# Side-chain changes in a minibinder against Shewanella ThiS

The target was the ThiS protein from Shewanella.

Target sequence: MTQNKPEHTASETLINIMLNDEHISVSSDSNISGLLQQQGIAANSVALVRNGTVLPKSRWKETLCRTGDQFEVFALVAGG

Starting binder sequence: QEKMRLANAELMHLRRLADAFDRLFGRVIREEEHEGRPATAADIRRLQQLADQANASYRQLKRILAMP

Predicted structure:
């Protein structure tokens, strides 16, 4: 049980994507559902666009984020 | 503001199209997994049509949001 080596475990690979014109880092293993969860975005009431193409919710779990992806998330503005 | 009313209406339209896609896509997947029935040509055409309409709605939404 002796571990005197510094912890030098390779981290998950991080990739850069854009979300609403902000650069963010996510794991290269992140799918769209994971991205939204990381950002605290409630999935029930948003539309998501990836690289200029609308991506319906049924495709979010099967679609991985890729370096350089540009996402836009649209939510209704609350009106009184 | 007129801009935000237009944007909300278009976003609702976009979401309806995306929801229709999701319902059809989900049915096609379930039938393939549970019944071994592959997607029909009509299903594929309808999915593409819904995707095209959703993308057009997104472009209109972007135009509305770009209004001064």
């Amino acid at each position: 049980m002796t571990q005197n080596k510094p912890e030098h475990t390779a981290s998950e690979t991080l990739i850069n994507i854009m979300l609403n014109d902000e650069h963010i880092s996510v794991s290269s293993d992140s799918n769209i559902s994971g991205l939204l969860q990381q950002q605290g975005i409630a999935a029930n009431s948003v539309a998501l666009v990836r690289n200029g193409t609308v991506l319906p919710k049924s495709r979010w779990k099967e679609t991985l984020c890729r370096t350089g992806d540009q996402f836009e998330v649209f939510a209704l503005v609350a009106g009184g | 503001q007129e801009k935000m009313r237009l944007a909300n209406a278009e976003l609702m339209h976009l979401r309806r199209l995306a929801d229709a896609f999701d319902r059809l896509f989900g049915r096609v997947i379930r039938e393939e997994e549970h019944e071994g029935r592959p997607a029909t040509a009509a299903d594929i055409r309808r999915l593409q049509q819904l995707a095209d309409q959703a993308n057009a709605s997104y472009r209109q939404l972007k135009r509305i949001l770009a209004m001064p």

Every structure and every verdict on binding described here came from computation, not from experiment.

## D to F at position 22

Changing D to F at position 22, in the binder's first helix, was predicted to weaken binding severely. D22 had lain against target P56, K57 and S58, hydrogen bonding to the backbone of K57 and S58 and to the S58 side chain. A carboxylate suits the start of a helix like this one, where backbone amides need partners, and a phenyl ring cannot stand in for it. That probably explains why the mutant could not be placed reliably. The starting design remained the template.

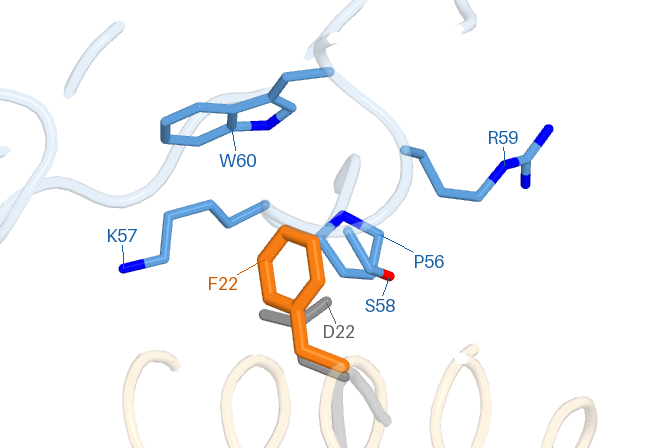
D (gray) to F (orange) at position 22, overlaid on the template's pose, with target P56, K57, S58, R59 and W60 in blue. Throughout, dashed lines are the polar contacts of just the one model drawn; the text goes by what most predictions agree on, which may be fewer bonds.

## F to I at position 21 and Y to L at position 58

This mutant combined F to I at position 21 with Y to L at position 58, and it ranked far lower. Binder F21 had touched target P56. Y58, on the second helix, had covered target V49, G52, V54, E72 and F74 and hydrogen bonded to E72. Leucine offers neither that broad ring nor its hydroxyl, but with paired changes and no dependable model of the complex, the blame could not be divided.

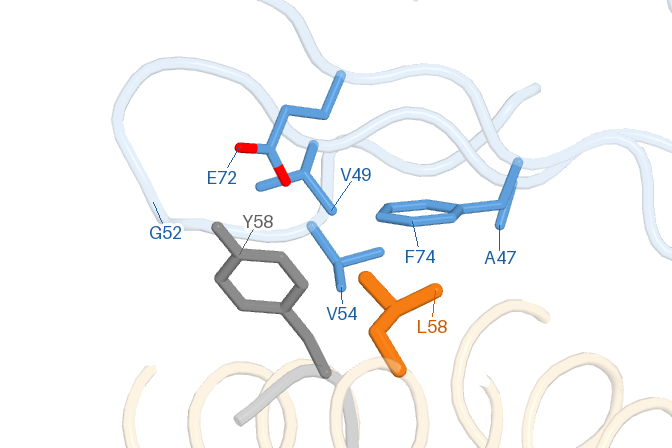
Y to L at position 58, with target V49, G52, V54, E72 and F74.

## L to E at position 14 and F to Y at position 21

Predicted affinity fell steeply with L to E at position 14 and F to Y at position 21. Binder L14, on the first helix, had rested against target A47 and V54, where burying a charge would probably be costly. The binding mode was left uncertain, so an effect of the new hydroxyl near target P56 could not be excluded.

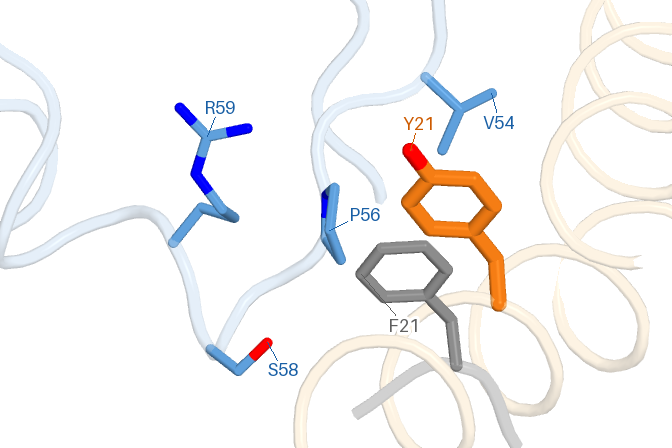
F to Y at position 21, near target V54, P56, S58 and R59.

## R to H at position 15 and N to H at position 55

Together, R to H at position 15 and N to H at position 55 came out far behind in the prediction. Binder R15 had contacted target S45, while N55 had touched target T53 and hydrogen bonded to the backbone of V54. A histidine ring may have been unable to reproduce the amide's geometry, although no trustworthy arrangement emerged and neither change was tested alone.

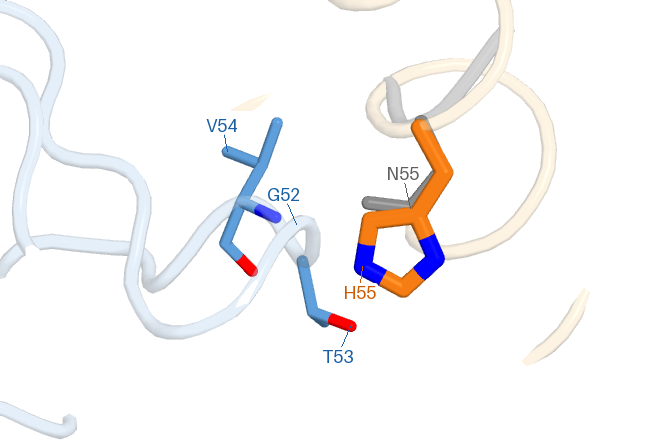
N to H at position 55, laid onto the template's pose beside target G52, T53 and V54.

## F to W at position 21

On its own, F to W at position 21 was predicted to strengthen binding greatly. The phenylalanine had reached only target P56; the tryptophan kept that contact and extended to R59 in the target's helix. The larger indole presumably offered enough flat surface for both the proline ring and the long arginine side chain. This mutant became the template.

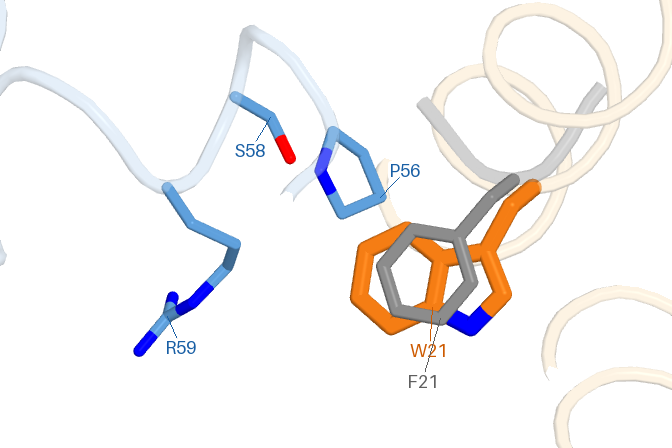
F to W at position 21, with target P56, S58 and R59.

## Q to S at position 1 and R to F at position 15

The mutant carrying Q to S at position 1 and R to F at position 15 ranked higher. In the template, binder R15 had touched target S45 and hydrogen bonded to the backbone of N44. F15 instead settled against target V46, A47 and L76, a nonpolar patch well suited to an aromatic ring. At the binder's tip, Q1 had made no lasting contact and S1 only grazed target G80. The contacts made position 15 the likelier contributor, but no mutant isolated it. Both changes were carried forward.

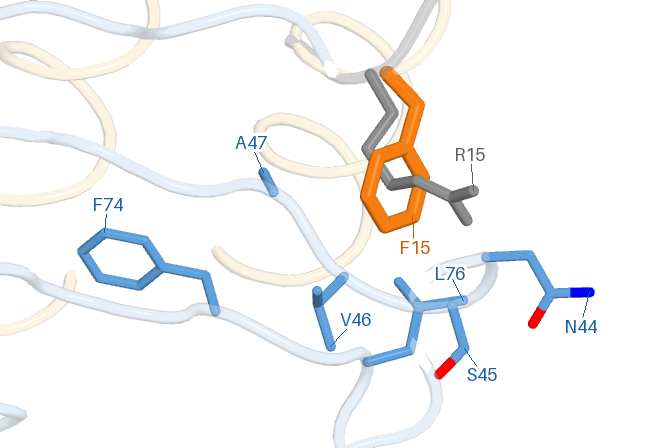
R to F at position 15, among target N44, S45, V46, A47 and L76.

## K to H at position 62

A change from K to H at position 62, in the second helix, was predicted to diminish binding sharply. K62 had formed a salt bridge with target E72 and leaned on F74, whereas H62 made only a hydrogen bond to E72. Elsewhere, binder N8 lost target L76 and its hydrogen bond to the V77 backbone, and binder L11 lost target A75. New contacts from binder F15 to target S45 and binder D22 to target K57 did not compensate. Histidine, shorter and mostly neutral, was probably a poor partner for the glutamate.

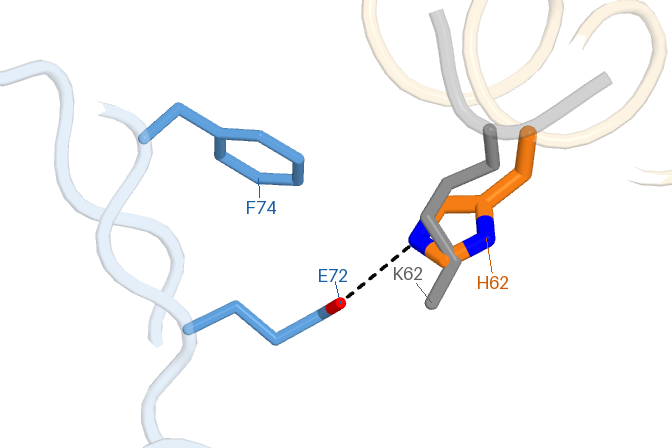
K to H at position 62, with target E72 and F74.

## N to L at position 55 and Y to L at position 58

With N to L at position 55 and Y to L at position 58, the design came out far behind in the prediction. Leucines could supply neither the hydrogen bond from binder N55 to the target V54 backbone nor that from binder Y58 to target E72, and the model found no convincing placement. Both mutants containing L58 fared badly, which suggested that the tyrosine mattered, though each carried another change.

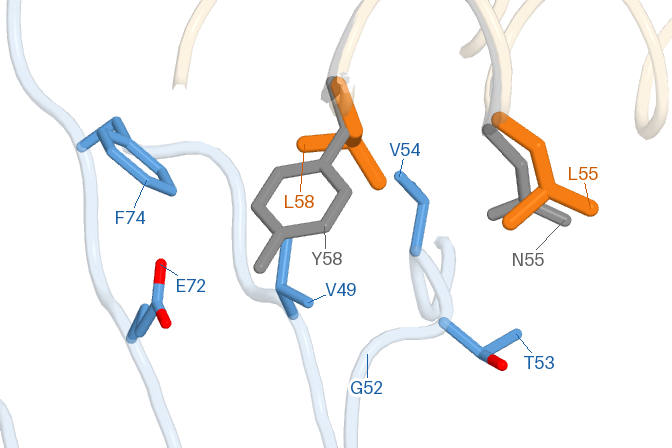
N to L at position 55 and Y to L at position 58, overlaid on the template's pose with target V49, G52, T53, V54, E72 and F74.

## D to E at position 22

Predicted affinity fell after the change from D to E at position 22. E22 kept the hydrogen bonds to target K57 and S58 and added packing against K57, so the local contacts did not explain the drop. Farther away, binder F15 gained target S45, but binder N8 lost target L76 and its bond to the V77 backbone. The extra methylene may have nudged the first helix out of position. Keeping the carboxylate still appeared less costly than replacing it with a ring.

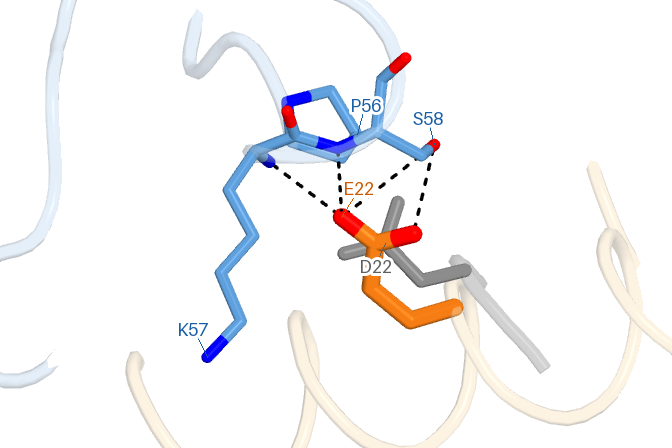
D to E at position 22, with target P56, K57 and S58.

## L to V at position 14

Changing L to V at position 14 left the ranking essentially level. The shorter side chain kept target V54 but no longer reached A47, while binder A18 came into contact with target P56. The site seemed to tolerate a smaller nonpolar residue without benefiting from it, and the template kept L14.

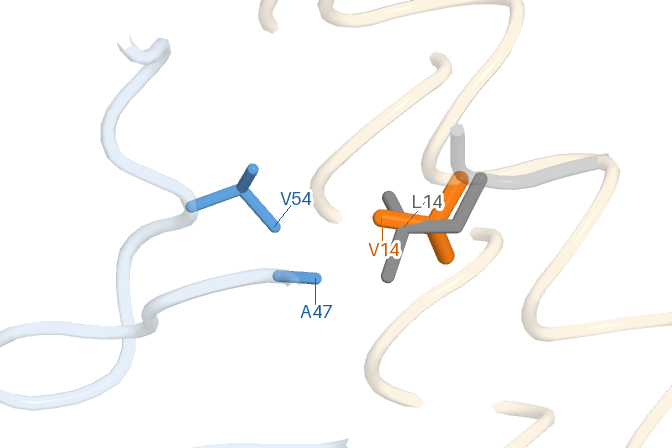
L to V at position 14, beside target A47 and V54.

## A to W at position 18

The mutant with A to W at position 18 ranked far lower. A18, on the first helix between binder L14 and W21, had only brushed target P56. The gap there was probably much too small for an indole, although the mutant's position on the target was too uncertain to confirm a clash.

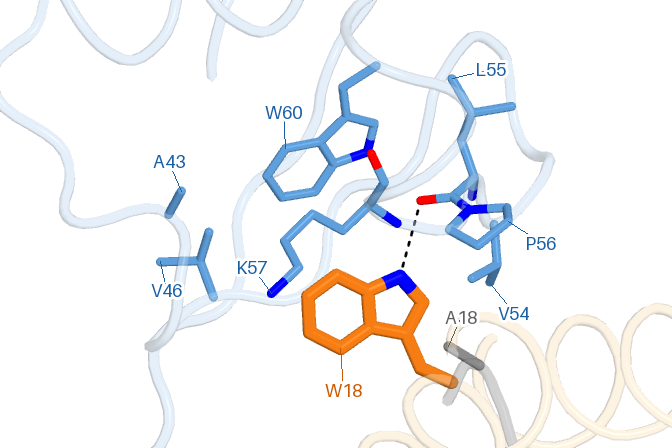
A to W at position 18, with target V46, V54, L55, P56, K57 and W60.

## A to T at position 18

At the same site, A to T at position 18 was predicted to boost binding. T18 sat properly against target P56, which alanine had scarcely reached, although binder N55 lost its contact with target T53. Read alongside the tryptophan result, this suggested a small space that rewarded a modest increase in bulk. The mutant became the new template.

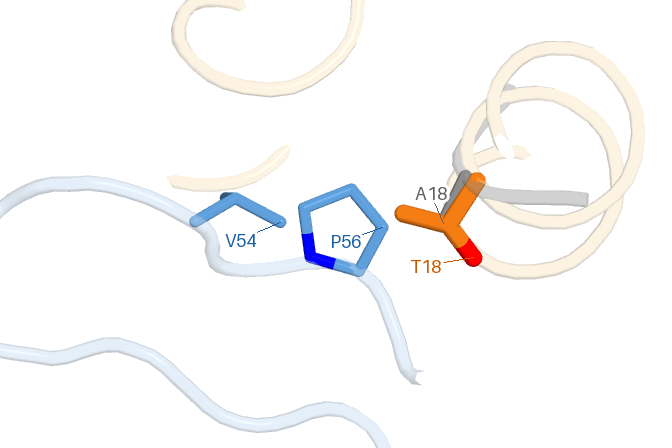
A to T at position 18, with target V54 and P56.

## L to M at position 11

Changing L to M at position 11, in the first helix, was predicted to weaken binding. M11 met the same target residues as the leucine: F74, A75 and L76. However, binder N8 lost target L76 and its bond to the V77 backbone, and binder T18 lost target P56, while binder F25 gained target S58. The branched leucine may have seated the helix better than the longer, more flexible methionine, and L11 stayed.

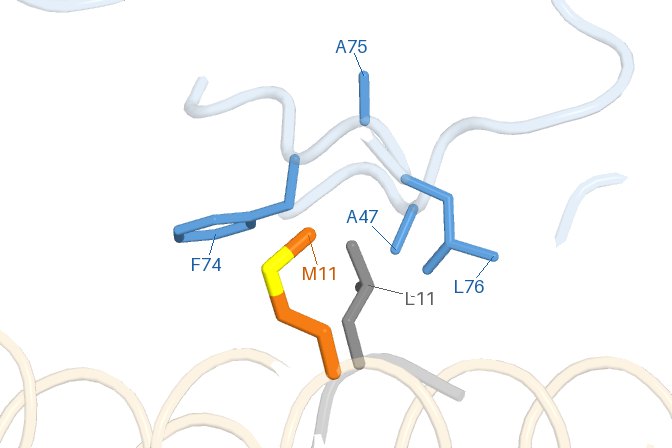
L to M at position 11, with target A47, F74, A75 and L76.

## M to A at position 4 and F to Y at position 25

Predicted affinity hardly moved with M to A at position 4 and F to Y at position 25, near opposite ends of the first helix. Binder M4 had only skimmed target V77, and A4 made similarly faint contact with V77, G79 and G80. Y25 lay against target R59 as F25 had, and binder N8 picked up target G80. The added hydroxyl found no partner on the target, and neither change was kept.

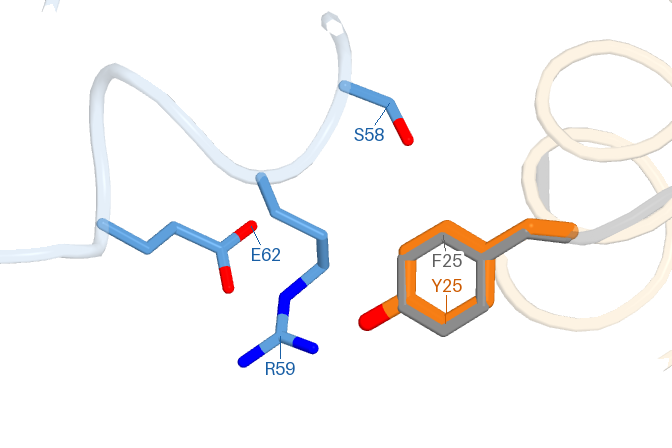
F to Y at position 25, near target S58, R59 and E62.

## R to Y at position 5

The change from R to Y at position 5 came out about even with the template. Binder R5, early in the first helix, had touched G80 at the target's end, whereas Y5 made no persistent contact. That peripheral interaction apparently contributed little. The template was left as it was.

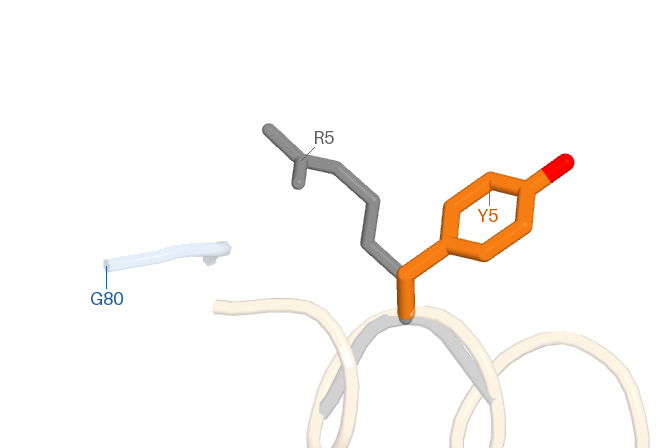
R to Y at position 5, with target G80.

## L to F at position 11 and D to F at position 22

Combining L to F at position 11 with D to F at position 22 was predicted to diminish binding greatly. No well-defined complex resulted. F22 could not make the aspartate's hydrogen bonds to target K57 and S58, and that change alone had been very damaging in the starting design. Whether a ring at binder position 11 could fit against target F74, A75 and L76 therefore remained open.

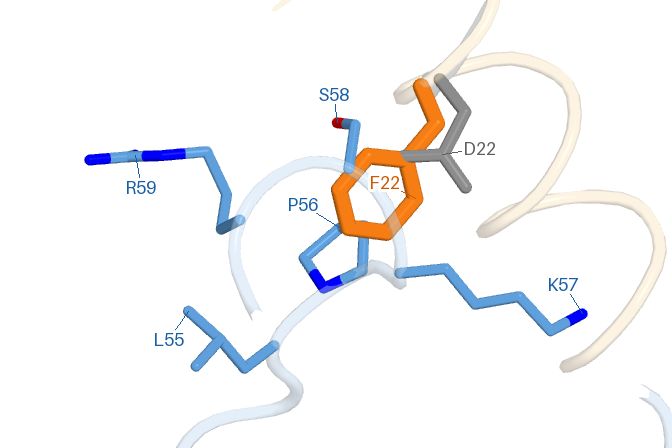
D to F at position 22, superimposed on the template's pose with target L55, P56, K57, S58 and R59.

## L to E at position 14 and Y to F at position 58

The pairing of L to E at position 14 with Y to F at position 58 ranked far lower. It again brought a charge to the site facing target A47 and V54, and it removed the hydroxyl through which binder Y58 had bonded to target E72. Either could have been responsible, and the docking was too doubtful to tell them apart.

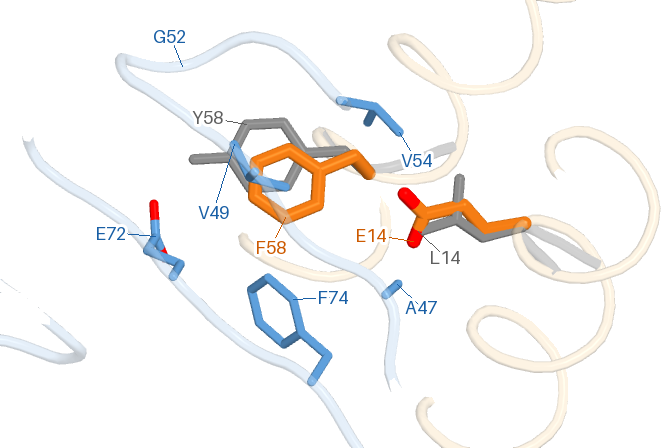
L to E at position 14 and Y to F at position 58, laid onto the template's pose with target A47, V49, G52, V54, E72 and F74.

## The best design and what the predictions favored

The best design carried Q to S at position 1, R to F at position 15, A to T at position 18 and F to W at position 21. It ranked far higher than the start, and its interface was predicted with confidence.

Final binder sequence: SEKMRLANAELMHLFRLTDAWDRLFGRVIREEEHEGRPATAADIRRLQQLADQANASYRQLKRILAMP

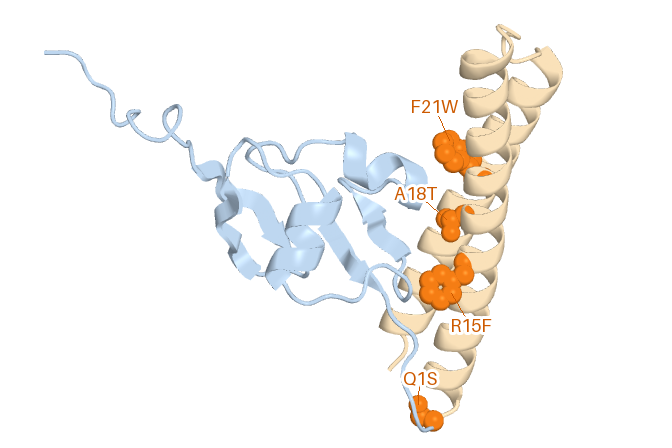
The whole final complex, with the target in pale blue, the binder in pale orange and the side chains that differ from the start as orange spheres.

Along the binder's first helix, the predictions favored nonpolar side chains against the target surface formed by V46, A47, V54 and F74 to L76: leucine over methionine at position 11, leucine or valine at 14, and probably phenylalanine at 15. Around target P56 and the helix following it, they favored a small threonine at binder position 18, a broad tryptophan at 21 and a short, hydrogen-bonding aspartate at 22. The bond from binder N8 to the target V77 backbone disappeared in several lower-ranked mutants and looked worth preserving.

On the second helix, the best-ranked designs kept N55 for the target V54 backbone, Y58 for its wide ring contact and its bond to target E72, and K62 for the salt bridge to that same glutamate. Of these, only position 62 was tested alone. Binder A54 against target V54, and binder L61 and L65 against target F74, completed the interface but were never varied.

The predictions argued against a bulky ring at binder position 18 or 22, a longer acid at 22 and histidine at 62. Less certainly, since the changes came in pairs, they also disfavored glutamate at 14 and replacing N55 or Y58. The changes tried at positions 4, 5 and 25 made little difference.